# Tuning a nanobody against a PaaI family thioesterase

The starting design was a nanobody modelled against a PaaI family thioesterase, with its CDR1 and CDR3 loops resting on the target's strands and nearby surface. All structures and binding effects here were computed rather than measured, and may be mistaken.

Target sequence: METNNSFMQHNGIEIVDVYEDYASTRVNFSNELTNYYGFFHGGVYFTLADSAAGLASRSNGANYVTLNANINFMKAVKSGYIYSKARVMSRTTKICVVNVDIFDDHDQLVNSGTYTMYRIK

Starting nanobody: QVQLVETGGGLVQPGGSLRLSCTASGYLMIYHESNWVRQAPGKGLEWLSGITQGDGDTYYVDSVKGRFTISRDNAKNTLYLQMNSLQPDDTAVYFCARAFIDIKTGGKGYYWGQGTQVTVSS

The predicted pose of the binder on its target:
């Protein structure tokens, strides 16, 4: 079971913590992660949050993949770091629903979404 | 939530052996680096051994290499420290520690158990 993968490592995404029904990830701002305007690329927000949702859903030992995500980009960030907090809201036999919020380095909410995780094992 | 409970300490004569156990609850050990740390009477904390998340690579300080063996049973969510050839200066409270990343600093922090006493004495 892989807890941190090469895509996360390549992009500097760190696992902050994982415990029952919770995970948190963090990434420092860098120029390699920016869009045309010098802000964190939208894809970085997705990757940061999706990795946390995956970890939170798998915190019970089962395996899950992302089935669906709805995500809102609320505020742009161009320095410091961002971090996620993923919390499992519901588990059924096949479905794990995870809410993920992303904050900037002043703890202001900058992104939020719901990740529907599908059990594959 | 996160809880670590050490067991297996006790009194042993020099040259003896003990196996310490640390059972985790509230999380899966495979996701985190786990460590054994000890504190001798009147001394600071001494890191002894660690085992990495996932692959389970092991590391030791020189003073315990060859005598102590760290291992992890993922199915039992339990960390072990096998201690052989114990000497009086191994007398300490032994702690199980789980690493995490502090959000604000990006540096390593730890969750600790309550510790288990090991006493090596004639």

Numbering is sequential along each chain, and residues belong to the nanobody unless marked as the target's.

In CDR3, Arg98 formed a salt bridge with target Asp17, Tyr111 hydrogen-bonded to the same aspartate, and Ile101 and Ile103 lay against target Val16. In CDR1, Tyr27 rested on target Tyr19, while Tyr31 and His32 met target Val18.

## 1. His32→Gly/Ile101→Thr

His32 touched target Asp17 and Val18, hydrogen-bonding to the latter's backbone, while Ile101 paired backbones with target Val16. Together, the mutations compromised predicted affinity relative to the starting design. No reliable pose emerged, so lost packing was only a possible cause.

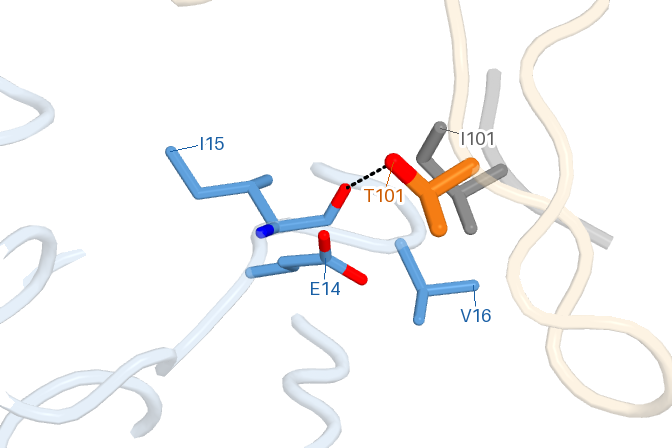
Ile101→Thr beside target Glu14, Ile15 and Val16, with the old side chain gray, the new one orange and target residues blue. In every panel, a dashed line is a polar contact in that particular model; the text counts only contacts that most of the models share.

## 2. His32→Lys/Ile101→Asn

The same residues, lying along target Val16 to Val18, became charged and polar respectively. What this produced was weaker predicted binding than the start. The variant could not be placed with confidence. Position 101 may have needed a hydrophobic side chain, though neither mutation was tested alone.

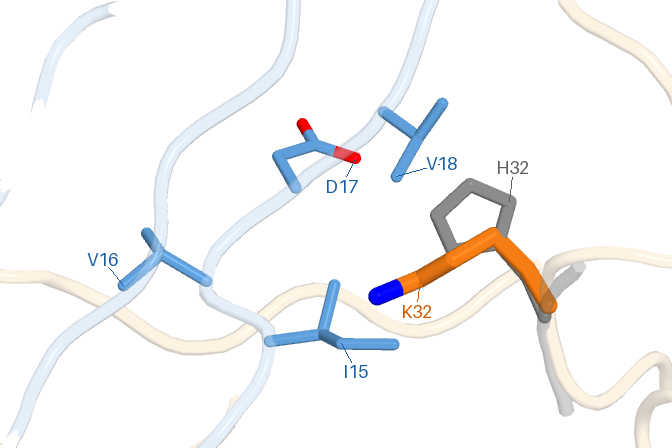
His32→Lys beside target Val16, Asp17 and Val18.

## 3. Leu28→Asn/His32→Val

Leu28 leaned on target Ser59, and His32 on target Asp17 and Val18. Under these mutations, predicted affinity hardly moved, and the starting design stayed. Neither new residue kept a consistent contact, and Tyr31 lost its hydrogen bond to the backbone of target Arg58. These interactions were apparently dispensable here.

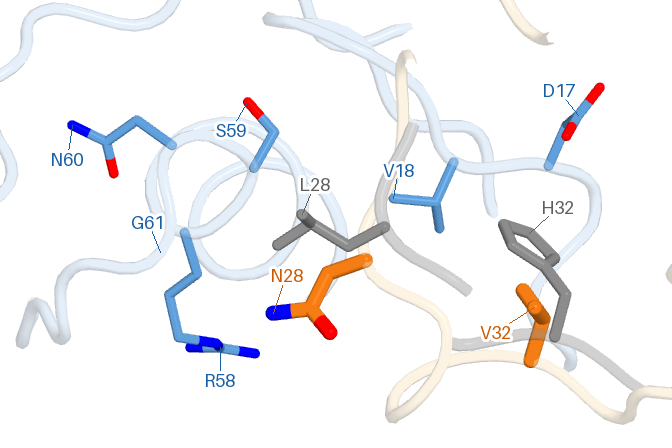
Leu28→Asn/His32→Val with target Asp17, Val18, Arg58 and Ser59.

## 4. Gly26→Lys

Gly26 shared a backbone hydrogen bond with target Glu20. The mutation boosted predicted affinity, giving a new best design so far. Lys26 kept that bond and added a salt bridge to the same glutamate, so the gain probably came from pairing opposite charges where the backbones already met.

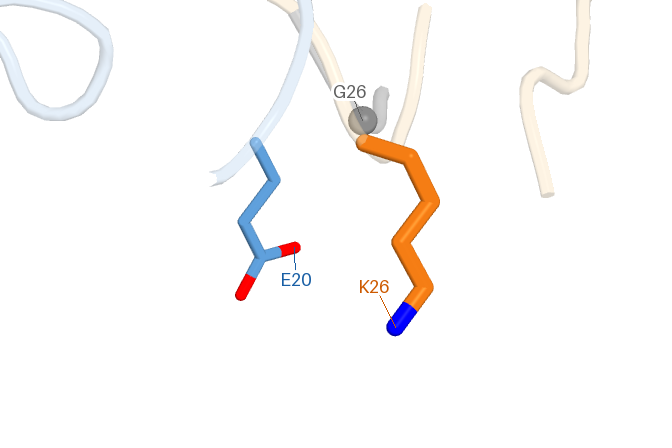
Gly26→Lys beside target Glu20.

## 5. Arg98→Tyr

Arg98 supplied the salt bridge to target Asp17. Tyrosine produced far weaker predicted binding than the best design so far. There was no dependable pose to inspect, but a neutral ring presumably could not replace arginine's charged, hydrogen-bonding tip.

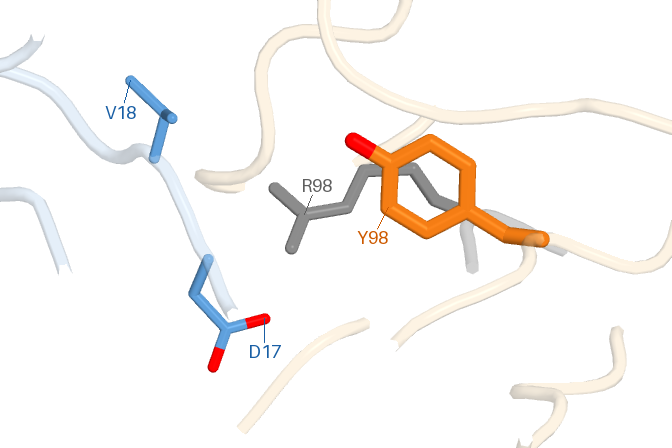
Arg98→Tyr beside target Asp17 and Val18.

## 6. Phe100→Tyr

Phe100 only grazed target Val16 and Asp17. With tyrosine there, modelled affinity stayed about level, and the mutation was not kept. Tyr100 made similarly faint contact, suggesting that its hydroxyl found no useful partner.

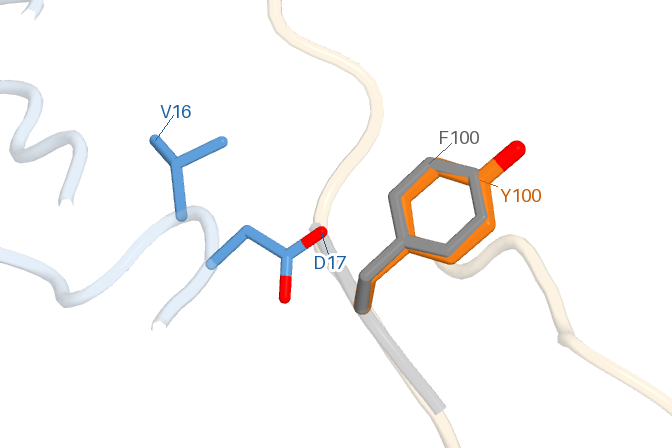
Phe100→Tyr beside target Val16 and Asp17.

## 7. Tyr27→His/Leu28→Tyr

Tyr27 sat against target Tyr19, and Leu28 against target Ser59. The pair of mutations reduced predicted affinity and was dropped.

Both positions kept their packing, while His27 added a hydrogen bond to target Asp17 and Tyr28 to the backbone of target Ser59. However, His32 traded its hold on target Val18 for a bond to target Asp17, and Tyr31 lost its bond to target Arg58. The new bonds may not have repaid this rearrangement of CDR1.

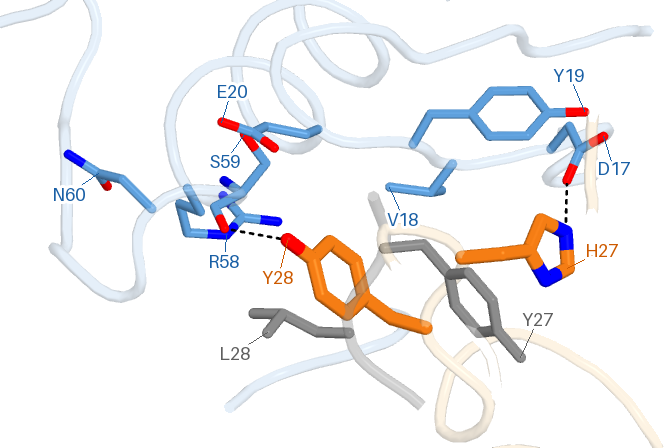
Tyr27→His/Leu28→Tyr with target Asp17, Tyr19 and Ser59.

## 8. Arg98→Lys

This mutation preserved the positive charge with which Arg98 engaged target Asp17. What it produced was weaker computed binding, so arginine stayed. Lys98 scarcely reached the aspartate, Lys26 lost its bonds to target Glu20, and Val2 left target Tyr19. Charge alone seemed insufficient without arginine's reach and broad guanidinium group.

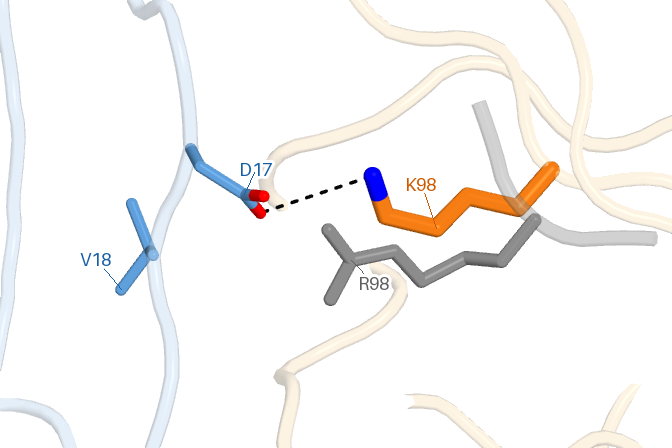
Arg98→Lys beside target Asp17 and Val18.

## 9. Lys26→Gly/Leu28→Pro

Lys26 bridged to target Glu20, and Leu28 touched target Ser59. Under this pair, predicted affinity was essentially unmoved, and the Lys26 design remained the best so far.

Gly26 kept only the backbone bond, and Pro28 still met target Ser59. Among other shifts, Arg98 gained a hydrogen bond to the backbone of target Val18. Proline may have reshaped the loop enough to offset the missing salt bridge.

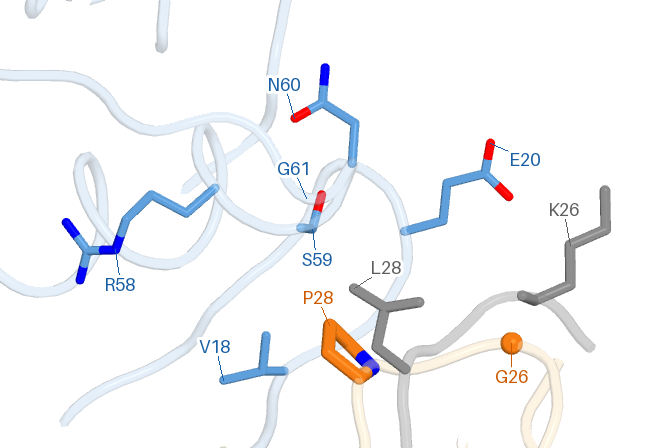
Lys26→Gly/Leu28→Pro with target Val18, Glu20 and Ser59.

## 10. Tyr27→Leu/His32→Tyr

Tyr27 contacted target Tyr19, while His32 lay over target Asp17 and Val18. These mutations severely compromised predicted affinity and were discarded. Without a trustworthy pose, the cause remained open: the lost ring at 27, added bulk at 32, or both.

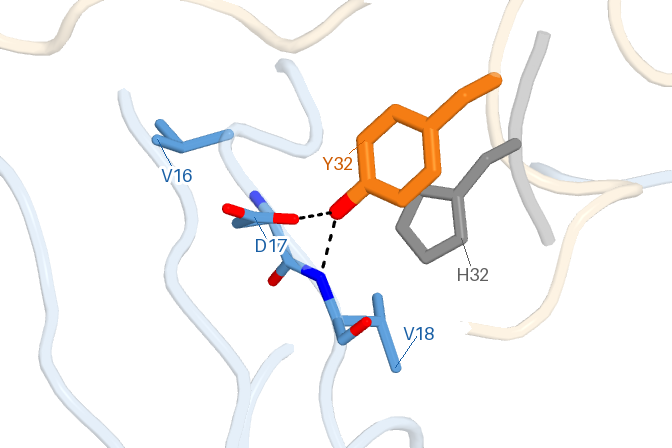
His32→Tyr beside target Val16, Asp17 and Val18.

## 11. Tyr111→Asn

Tyr111 hydrogen-bonded to target Asp17. Asparagine produced weaker predicted binding than the best design so far. The pose was uncertain, but although asparagine can donate hydrogen bonds, it was plausibly too short to reach the aspartate.

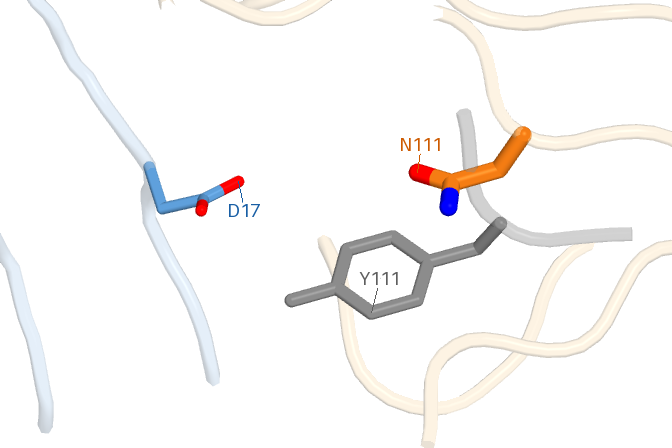
Tyr111→Asn beside target Asp17.

## 12. Ile101→Leu/Gly109→Lys

Ile101 held target Val16 through packing and a backbone bond, whereas Gly109 had no lasting contact. Under these mutations, predicted affinity moved upward, and both were carried forward.

Leu101 preserved the old interactions and spread onto target Glu14 and Ile15, while Lys109 found no stable partner. Leucine's shape may have suited the strand better, though lysine's charge could also have helped near this acidic surface.

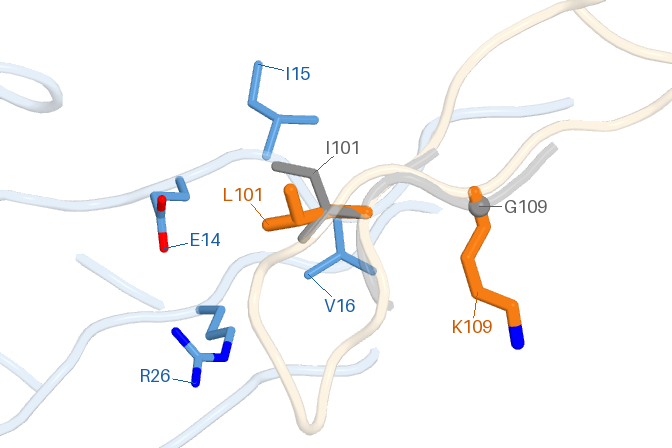
Ile101→Leu/Gly109→Lys with target Glu14, Ile15, Val16 and Arg26.

## 13. Tyr31→His/Phe100→Tyr

In the best design so far, Tyr31 hydrogen-bonded to the backbone of target Arg58, and Phe100 now rested on target Asp17. The mutations raised predicted affinity, and both were kept.

His31 settled against target Met1 and Ser59, while Tyr100 packed as phenylalanine had. Since Phe100→Tyr alone had made little difference, the smaller ring at 31 was the likelier contributor, although that earlier test used a different background.

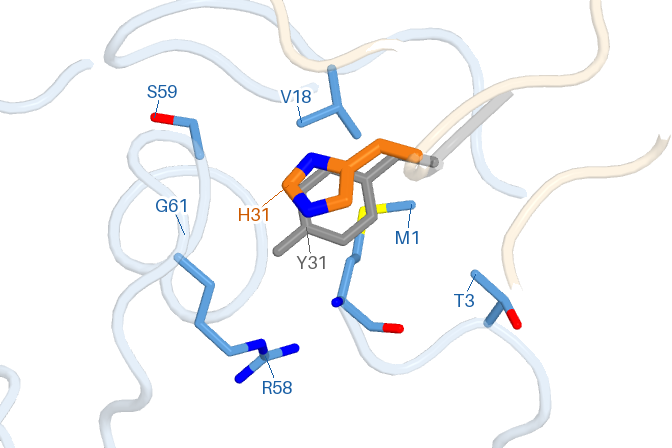
Tyr31→His with target Met1, Arg58 and Ser59.

## 14. Arg98→Ile

By now Arg98 bonded to the backbone of target Val18 as well as bridging to target Asp17. What isoleucine produced was much weaker predicted binding, and it was rejected. Ile98 made no persistent contact, and extra packing in CDR1 apparently could not make up for a short, nonpolar side chain in arginine's place.

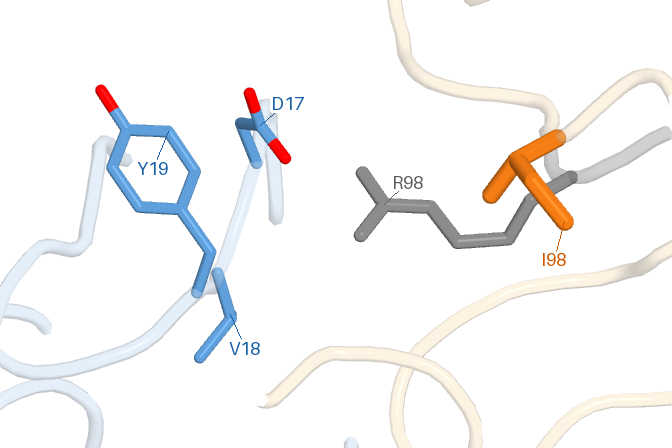
Arg98→Ile beside target Asp17, Val18 and Tyr19.

## 15. Gly106→Trp

Gly106 merely brushed target Arg26. Under this mutation, expected affinity barely shifted, and glycine was retained. Trp106 lay across target Glu14, Arg26, Asn28 and Tyr81, and Gln53 reached target Glu2, but Leu101 lost its packing along target Glu14 to Val16. The large ring seemed to exchange one contact patch for another.

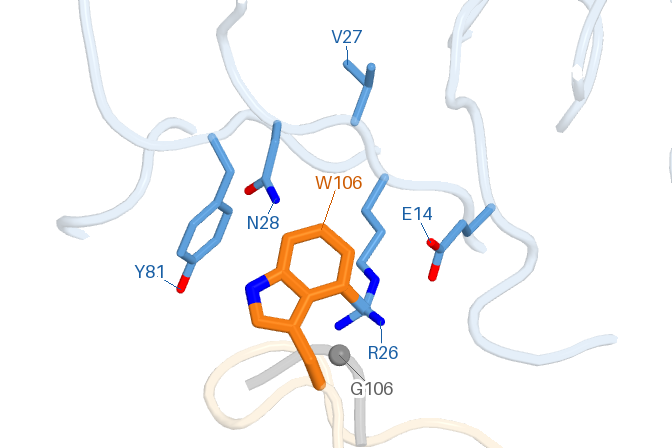
Gly106→Trp with target Glu14, Arg26, Asn28 and Tyr81.

## The final design and the target's preferences

The best design overall was variant 13, carrying Gly26→Lys/Tyr31→His/Phe100→Tyr/Ile101→Leu/Gly109→Lys. Its predicted binding was far better than the starting design's, and its interface was modelled with moderate confidence.

Final nanobody: QVQLVETGGGLVQPGGSLRLSCTASKYLMIHHESNWVRQAPGKGLEWLSGITQGDGDTYYVDSVKGRFTISRDNAKNTLYLQMNSLQPDDTAVYFCARAYLDIKTGGKKYYWGQGTQVTVSS

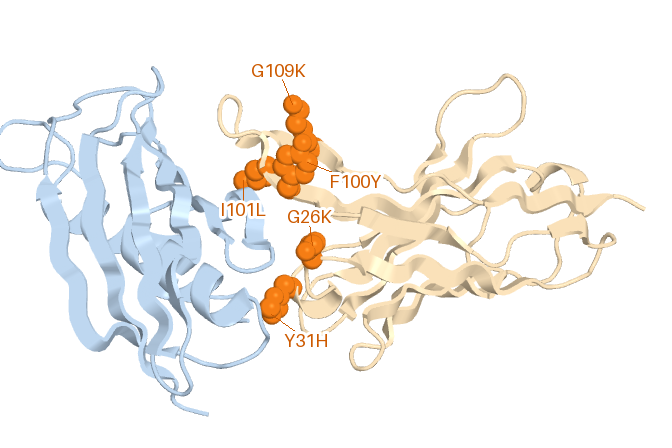
The final complex, with the target pale blue, the nanobody pale orange and the mutated side chains as orange spheres.

Above all, the predictions favored arginine at 98 and tyrosine at 111, long hydrogen-bond donors converging on target Asp17. Around them, they favored lysine at 26 opposite target Glu20 and a hydrophobic residue at 101 along target Val16, with leucine doing best alongside Lys109. His31 and Tyr100 helped as a pair. Tyr27 on target Tyr19 seemed worth keeping, though it was never changed alone, while Val2 and Ile103 supplied packing that went untested.

The predictions argued against replacing Arg98, even with lysine, or shortening Tyr111. Paired mutations also cast doubt on polar residues at 101 and on glycine, lysine or tyrosine at 32, although valine there was tolerated. Extra hydrogen bonds or bulk brought no predicted benefit when they displaced existing contacts along the target's strand.